The starting design was a 92-residue helical minibinder modelled against a response regulator receiver protein from Sphingobacteriaceae, with its first two helices lying across the target. All structures and changes in binding described here came from computation, and none was measured at the bench.

Target sequence: MGTKIMVLEDDPDIRRVIALILLRERFEVQSYASATAFLNEISDMDADLFLLDVKLPDGNGMDICNQLKQDSRTRHIPVIMMSAHYNLAKAGDFIADDFICKPFNITDFVRTIRKHLA

Starting design: NFMSEELKELLEEIHEIMTELFMYLQKISKYPPTEESKEILKMLFSTFEELFEKSEEVKKSGSVEEAKEVLRDMSKKVDYAVSRAKEWLARQ

The predicted pose of the binder on its target:
Amino acid sequence: MGTKIMVLEDDPDIRRVIALILLRERFEVQSYASATAFLNEISDMDADLFLLDVKLPDGNGMDICNQLKQDSRTRHIPVIMMSAHYNLAKAGDFIADDFICKPFNITDFVRTIRKHLA
Amino acid sequence: NFMSEELKELLEEIHEIMTELFMYLQKISKYPPTEESKEILKMLFSTFEELFEKSEEVKKSGSVEEAKEVLRDMSKKVDYAVSRAKEWLARQ
């Protein structure tokens, strides 16, 4: 059983690139295009890391992060947020384990993910 | 898996091109979609995916000549996709 990363990203092209990158890094990847699809599967999934876009068509990824951190089943799992507005997310009182600012390069992306999967 | 210094440098060059394509894809993706931006996003992704697949084949073969062929054969597609992305972003 490999390391499993659940990815929530509504942009189909970004989501597909992220999946390629993570699969090449030997991770198991489950990707979702909407908050609804993601939340329907969260209670039944073992994940080693959550990768969430802040901006979603049907919600706010920070609300999902808060939900994951409040649930005893998932609060121990690292959550990394992806945001075009890194400085705004950083300025607030936030509970995510890390942030990745869009646009990001492949090398920095992989490094940040591996930092939290020790 | 032994890899020559020349092969490492060529694969890194392919990786940097892939990163550039992905950077443009992300920059365009934050705008509301239009028919033109959708076309450019498809072009960026398809070029990225082709490079990704070819770079994986090069890693398996260990062939310096194959790596050089990827860079040579893909140059027009990369240049066109990046040019279209730059021109579109400049109008935003």

On binder helix 1, Phe22, Met23, Leu25 and Gln26 covered a largely nonpolar patch around target Ile14, Val17, Pro103 and Phe104. His15 reached target Thr107 at one end, and Ser29 reached target Asp11 at the other. Binder helix 2 laid Phe45, Phe48 and Phe52 along the target helix carrying Arg16, Val17, Leu20 and Arg24. Each mutant was compared with the working design, the best so far, and all replacements refer to the binder.

The mutant p.Lys30Asn/p.Leu41Phe changed Lys30 in helix 1, which had no steady target contact, and Leu41 in helix 2, which only grazed target Asp13. Predicted binding was greatly reduced, and no reliable pose emerged. The sparse original contacts do not explain this, and neither replacement can be singled out.

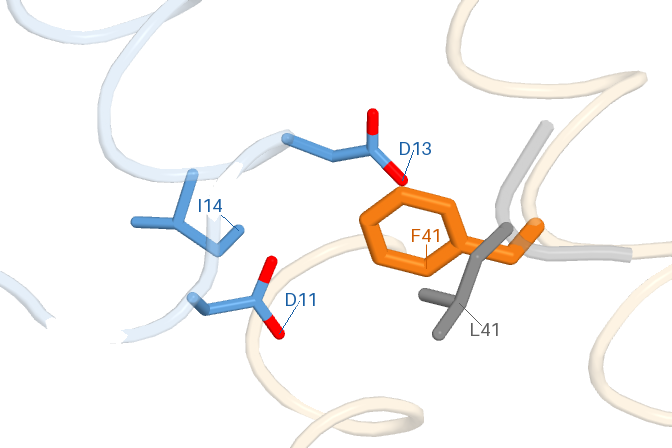
The p.Leu41Phe site near target Asp11, Asp13 and Ile14, with the old side chain gray, the new one orange and target residues blue. These views use one predicted model apiece and draw its polar contacts as dashes; only those that persist from model to model count as bonds in the text.

In p.Phe52Lys, lysine replaced a helix 2 ring that rested on target Leu20 and Arg24. This mutant scored far below the working design and could not be placed with confidence. Lysine probably covered the leucine poorly while bringing a positive charge up to the arginine.

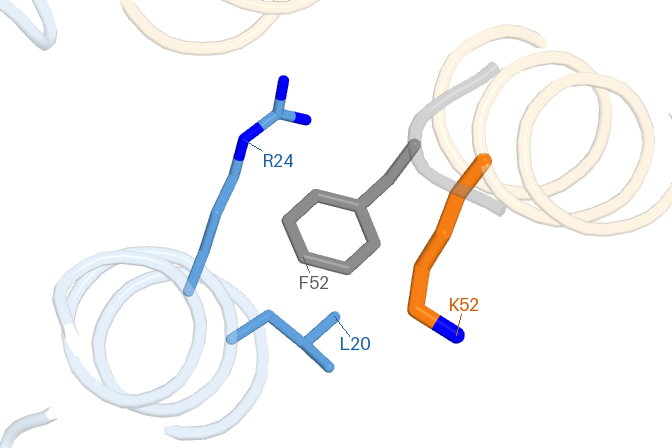
The p.Phe52Lys replacement beside target Leu20 and Arg24.

One turn earlier, p.Phe48Ile altered a residue that spanned target Val17, Leu20 and Ile106. Predicted affinity was lower. Ile48 kept only the contact with Val17, suggesting that a shorter, branched side chain lacked the reach to bridge this hydrophobic surface.

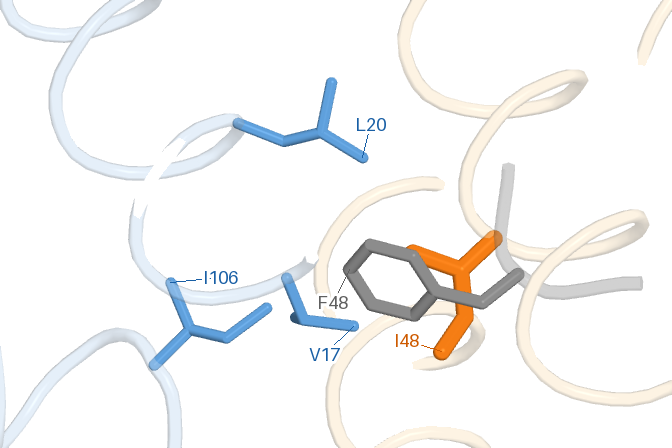
The p.Phe48Ile replacement with target Val17, Leu20 and Ile106.

The replacement p.Glu56Gln neutralized a helix 2 glutamate that lay against target Arg24 and formed a salt bridge with it. Predicted binding was sharply reduced, and the pose became uncertain. Because glutamine is nearly the same size, the lost charge was the likely cause, especially with binder Lys59 also close to that arginine.

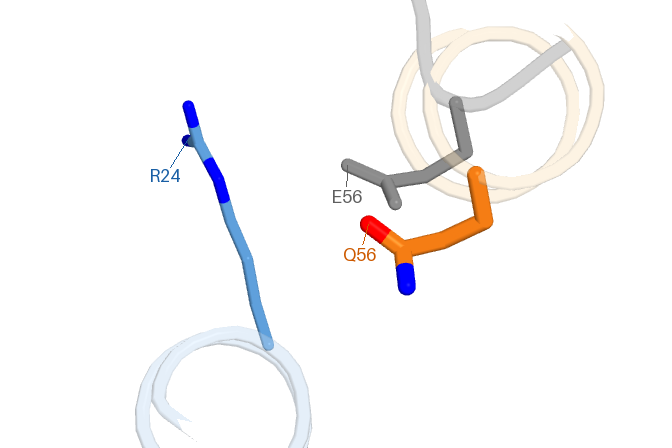
The p.Glu56Gln replacement next to target Arg24.

On helix 1, p.Leu25Glu put an acid in place of the leucine lying against target Asp13 and Ile14. Predicted affinity was much lower, with no dependable binding arrangement. A carboxylate here would presumably be repelled by Asp13 and make a poor partner for Ile14.

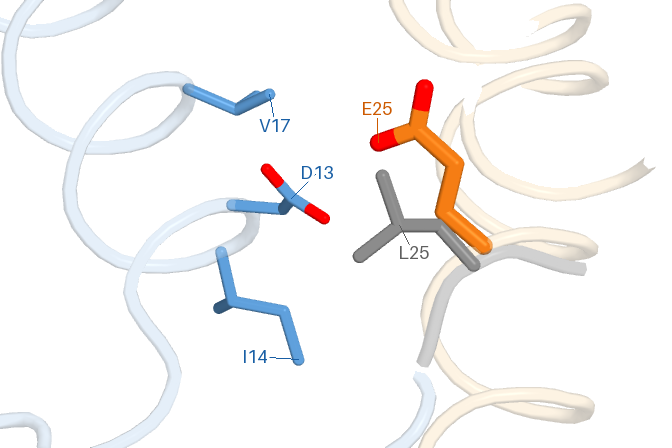
The p.Leu25Glu replacement with target Asp13, Ile14 and Val17.

The mutant p.Phe22Asp/p.Glu56Ile changed both the ring seated among target Ile14, Val17 and Phe104 and the glutamate paired with target Arg24. It scored far below the working design, and its placement was unresolved. Either burying an acid in a nonpolar patch or losing the salt bridge might have been enough.

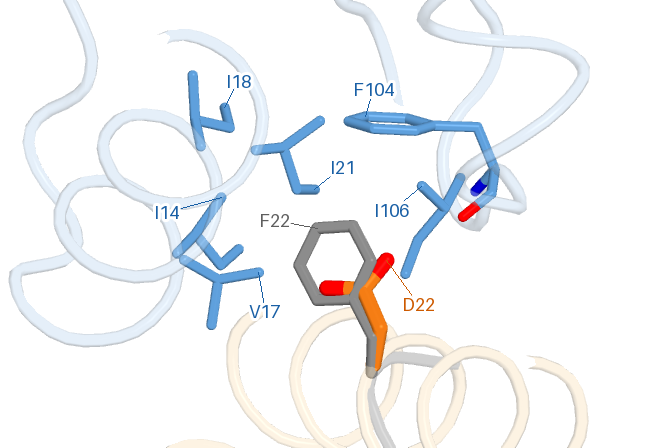
The p.Phe22Asp replacement, overlaid on the earlier pose, among target Ile14, Val17, Ile21 and Phe104.

With p.Leu25Tyr, the leucine on target Asp13 and Ile14 became a larger aromatic residue. Predicted binding was reduced. Tyr25 kept both contacts and hydrogen-bonded to target Asp11 and Asp13, while binder Glu49 gained a salt bridge to target Arg16. However, binder Gln26 and Ser29 lost contact with Ile14, and Ser29 lost its bond to Asp11. The ring may have gained its contacts by displacing its neighbors.

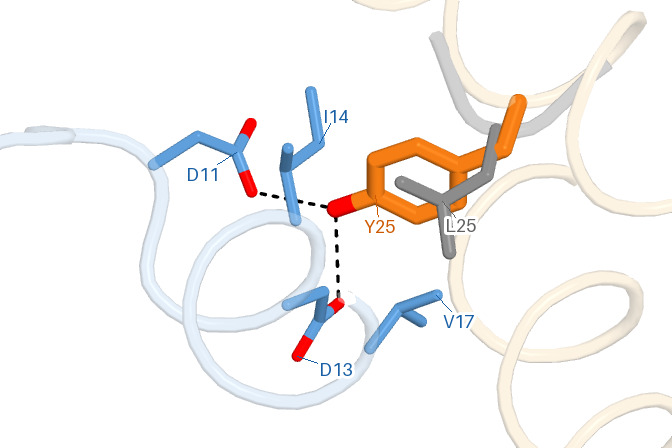
The p.Leu25Tyr replacement with target Asp11, Asp13, Ile14 and Val17.

In p.Phe22His/p.Leu25Phe, both replacements fell on residues touching target Ile14, with Phe22 also meeting Val17 and Phe104, and Leu25 meeting Asp13. Predicted affinity was far lower, and no convincing pose was found. Histidine may have been too polar for the patch, or phenylalanine too bulky beside it; their effects could not be separated.

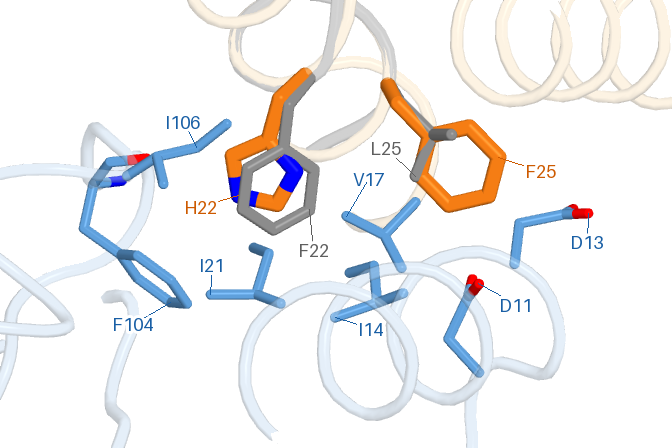
The p.Phe22His/p.Leu25Phe pair, overlaid on the earlier pose, near target Asp13, Ile14, Val17 and Phe104.

The mutant p.Gln26Val/p.Lys59Gln replaced Gln26, which touched target Ile14, Pro103 and Phe104 and hydrogen-bonded to the Phe104 backbone, along with Lys59, whose charge sat near target Arg24. Predicted binding was greatly reduced. Val26 met target Ile14, Lys102 and Pro103 but not Phe104, and Gln59 only brushed Arg24. Binder Met23 also lost Phe104, and Ser29 lost its bond to target Asp11. A looser hold on the Phe104 loop may have outweighed any relief of repulsion, though neither replacement was tested alone.

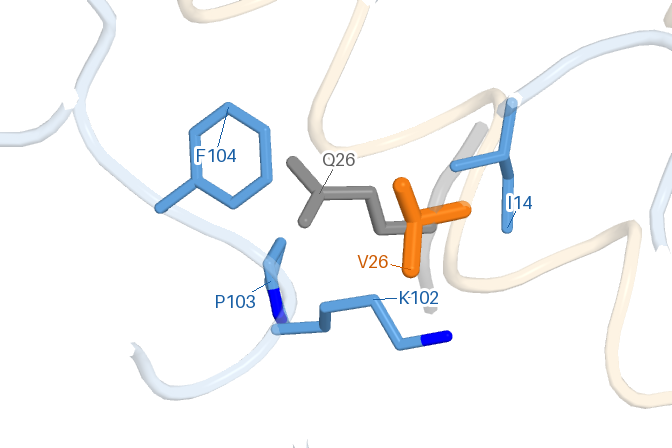
The p.Gln26Val replacement with target Ile14, Lys102, Pro103 and Phe104.

The replacement p.Met23Leu shortened a helix 1 side chain lying along target Pro103, Phe104 and Asn105. Predicted binding was essentially unchanged, and Met23 was retained. Leu23 touched only Pro103, while binder His15 gained a hydrogen bond to target Arg24 and Phe22 reached target Ile21. These gains may have offset the smaller footprint on the loop.

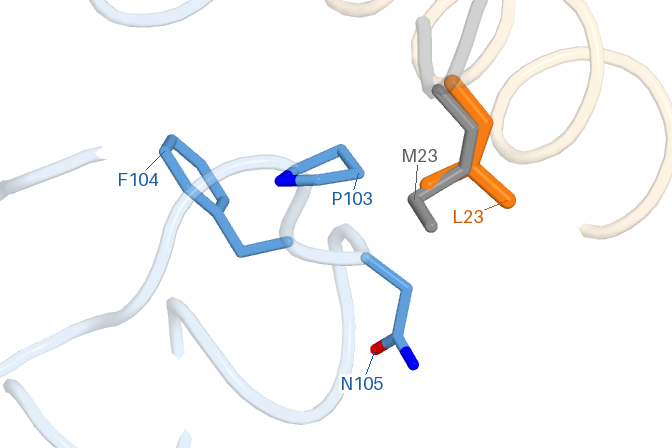
The p.Met23Leu replacement along target Pro103, Phe104 and Asn105.

Earlier in helix 1, p.His15Gln/p.Thr19Ser changed His15, which touched target Ile106 and hydrogen-bonded to Thr107, and Thr19, which rested on target Asn105. Predicted binding was improved, and this mutant became the working design. Gln15 hydrogen-bonded to target Arg24, and Ser19 to the backbone of target Ile106, although binder Met23 lost contact with Phe104. A flexible amide and a smaller hydroxyl residue may have reached these polar partners more easily, but the credit belongs to the pair.

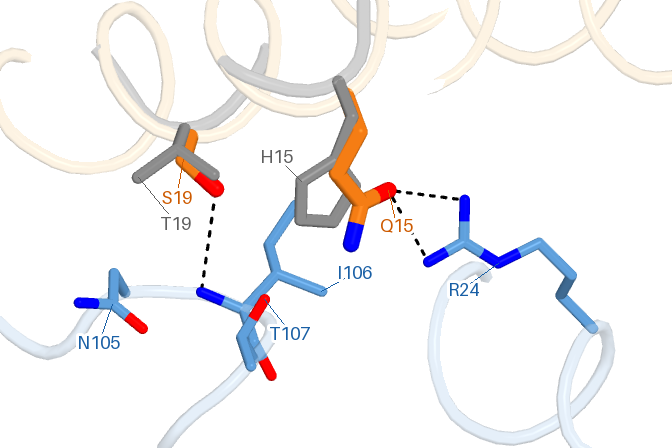
The p.His15Gln/p.Thr19Ser pair with target Arg24, Asn105, Ile106 and Thr107.

On that background, p.Met18Leu/p.Leu25Gln altered helix 1 residues that lay against target Ile106 and against target Asp13 and Ile14, respectively. The mutant scored below the working design. Leu18 only skimmed target Arg24 and Ile106, and Gln25 made slight contact with target Asp13 and Val17. Thinner nonpolar packing at either site could account for the result.

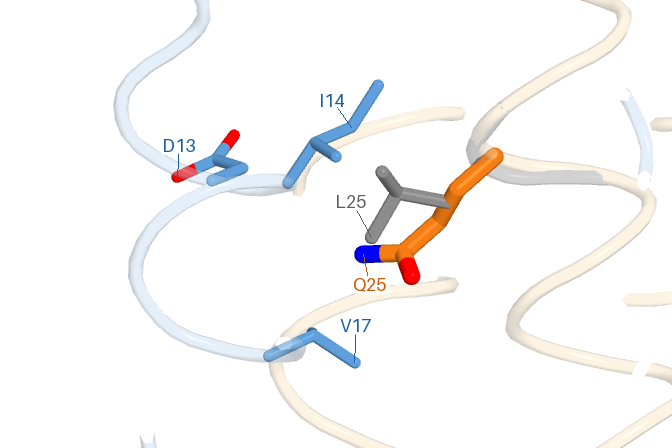
The p.Leu25Gln replacement with target Asp13, Ile14 and Val17.

In p.Met23Ala/p.Glu56Trp, the methionine then resting on target Pro103 was trimmed, and the glutamate against target Arg24 was enlarged. Predicted affinity was much lower. Neither new residue held a steady target contact. Alanine was probably too short to reach the loop, and tryptophan again removed the acid beside Arg24, so both may have contributed.

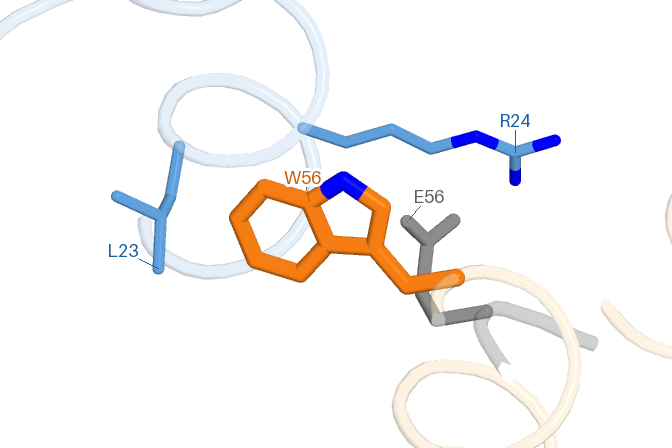
The p.Glu56Trp replacement near target Leu23 and Arg24.

The mutant p.Gln26Met exchanged the amide that touched target Ile14, Pro103 and Phe104, and bonded to the Phe104 backbone, for a nonpolar chain of similar length. Predicted binding was reduced. Met26 kept that packing and added target Lys102, but the hydrogen bond was gone and binder Ser29 lost contact with Ile14. In this setting, the extra packing apparently did not compensate.

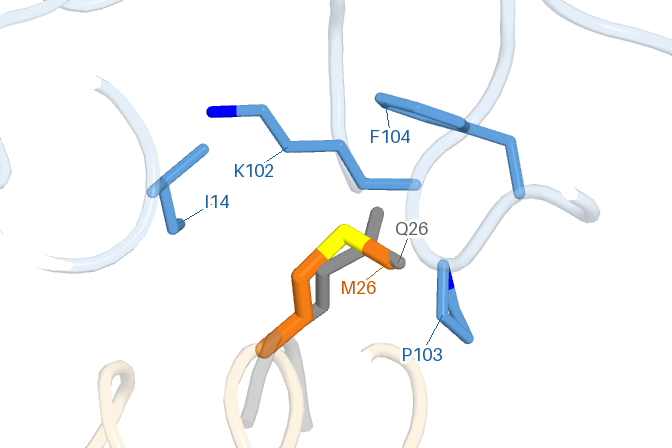
The p.Gln26Met replacement among target Ile14, Lys102, Pro103 and Phe104.

One turn further along, p.Ser29Lys replaced a serine that hydrogen-bonded to target Asp11 and touched Ile14. Predicted affinity was higher, and the replacement joined Gln15 and Ser19 in the working design. Lys29 lay against target Asp11 and Asp13 and formed salt bridges with both. Binder Met23 regained target Phe104 and Asn105, while Leu25 and Gln26 lost Ile14 and Phe45 lost Leu20. A long, positive side chain evidently suited this acidic edge well enough to outweigh the lost packing.

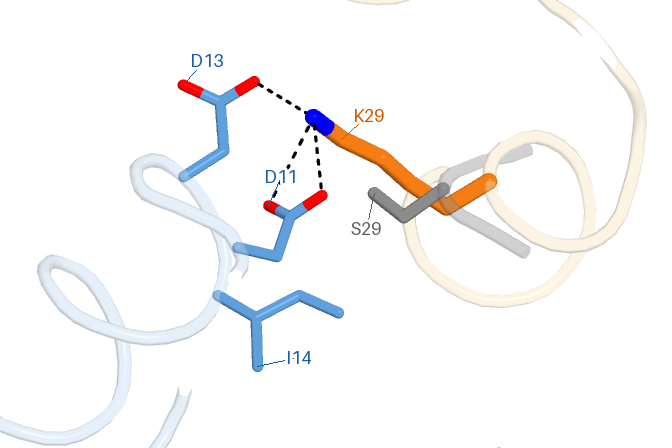
The p.Ser29Lys replacement with target Asp11, Asp13 and Ile14.

The replacement p.Glu9Ala removed an acid early in helix 1 that had no steady contact with the target. Predicted binding stayed about the same, and Glu9 was kept. Ala9 made no steady contact either, as expected away from the interface, though binder Gln15 lost its packing on target Ile106.

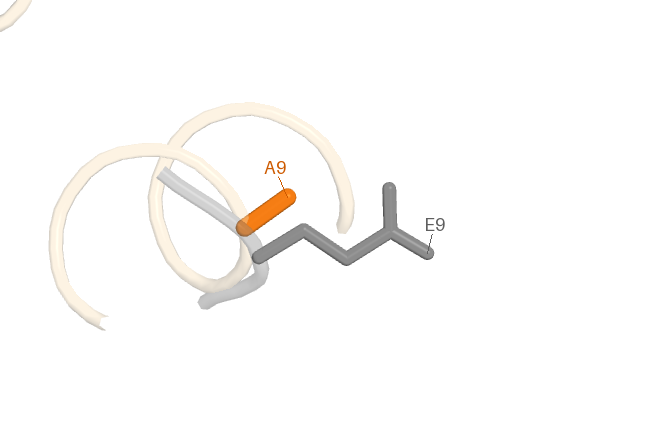
The p.Glu9Ala replacement, with no target residue close enough to be drawn.

With Lys29 present, p.Gln26Met was tried again; Gln26 now touched target Pro103 and Phe104 and still bonded to the Phe104 backbone. The mutant scored about level with the working design and was not adopted. Met26 packed against target Ile14, Lys102, Pro103 and Phe104, and binder Phe22 gained target Ile21. This time methionine restored an Ile14 contact that glutamine had lost, which may have balanced the missing hydrogen bond.

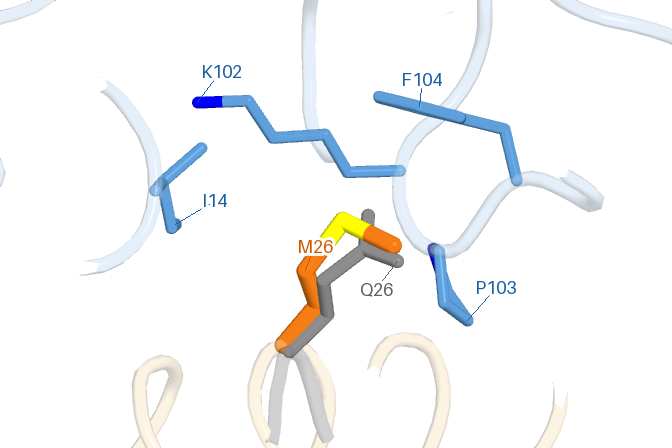
The p.Gln26Met replacement beside target Ile14, Lys102, Pro103 and Phe104.

The best design overall was p.His15Gln/p.Thr19Ser/p.Ser29Lys. Its predicted binding was greatly improved over the start, and its interface was modelled with confidence.

Final design: NFMSEELKELLEEIQEIMSELFMYLQKIKKYPPTEESKEILKMLFSTFEELFEKSEEVKKSGSVEEAKEVLRDMSKKVDYAVSRAKEWLARQ

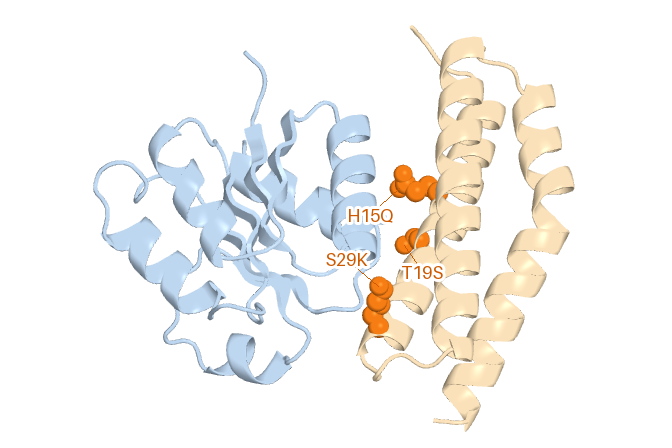
The whole final complex, with the target pale blue, the binder pale orange and side chains that differ from the start as orange spheres.

Taken together, the predictions favored a hydrophobic center bordered by well-matched polar groups. Binder Phe22 covered target Ile14, Val17 and Phe104, while Phe45, Phe48 and Phe52 lined the helix from target Asp13 to Arg24. Shrinking Phe48 or charging position 52 was unfavorable, as were both paired mutants that made position 22 polar. Leucine was preferred to glutamate or tyrosine at position 25. Against the Pro103 loop, methionine or leucine served at position 23, and glutamine at 26 supplied a backbone hydrogen bond that methionine at best only offset.

At the margins, the predictions favored lysine at binder position 29 facing target Asp11 and Asp13, and Gln15 together with Ser19 for hydrogen bonds to target Arg24, Thr107 and the Ile106 backbone. They also favored an acid at position 56 beside Arg24: every mutant lacking it scored far lower, even though Glu56 showed only packing in the final model. The main things to avoid were an acid facing the target's aspartates, lysine in place of the ring beside Arg24, and new contacts bought at the expense of neighboring ones.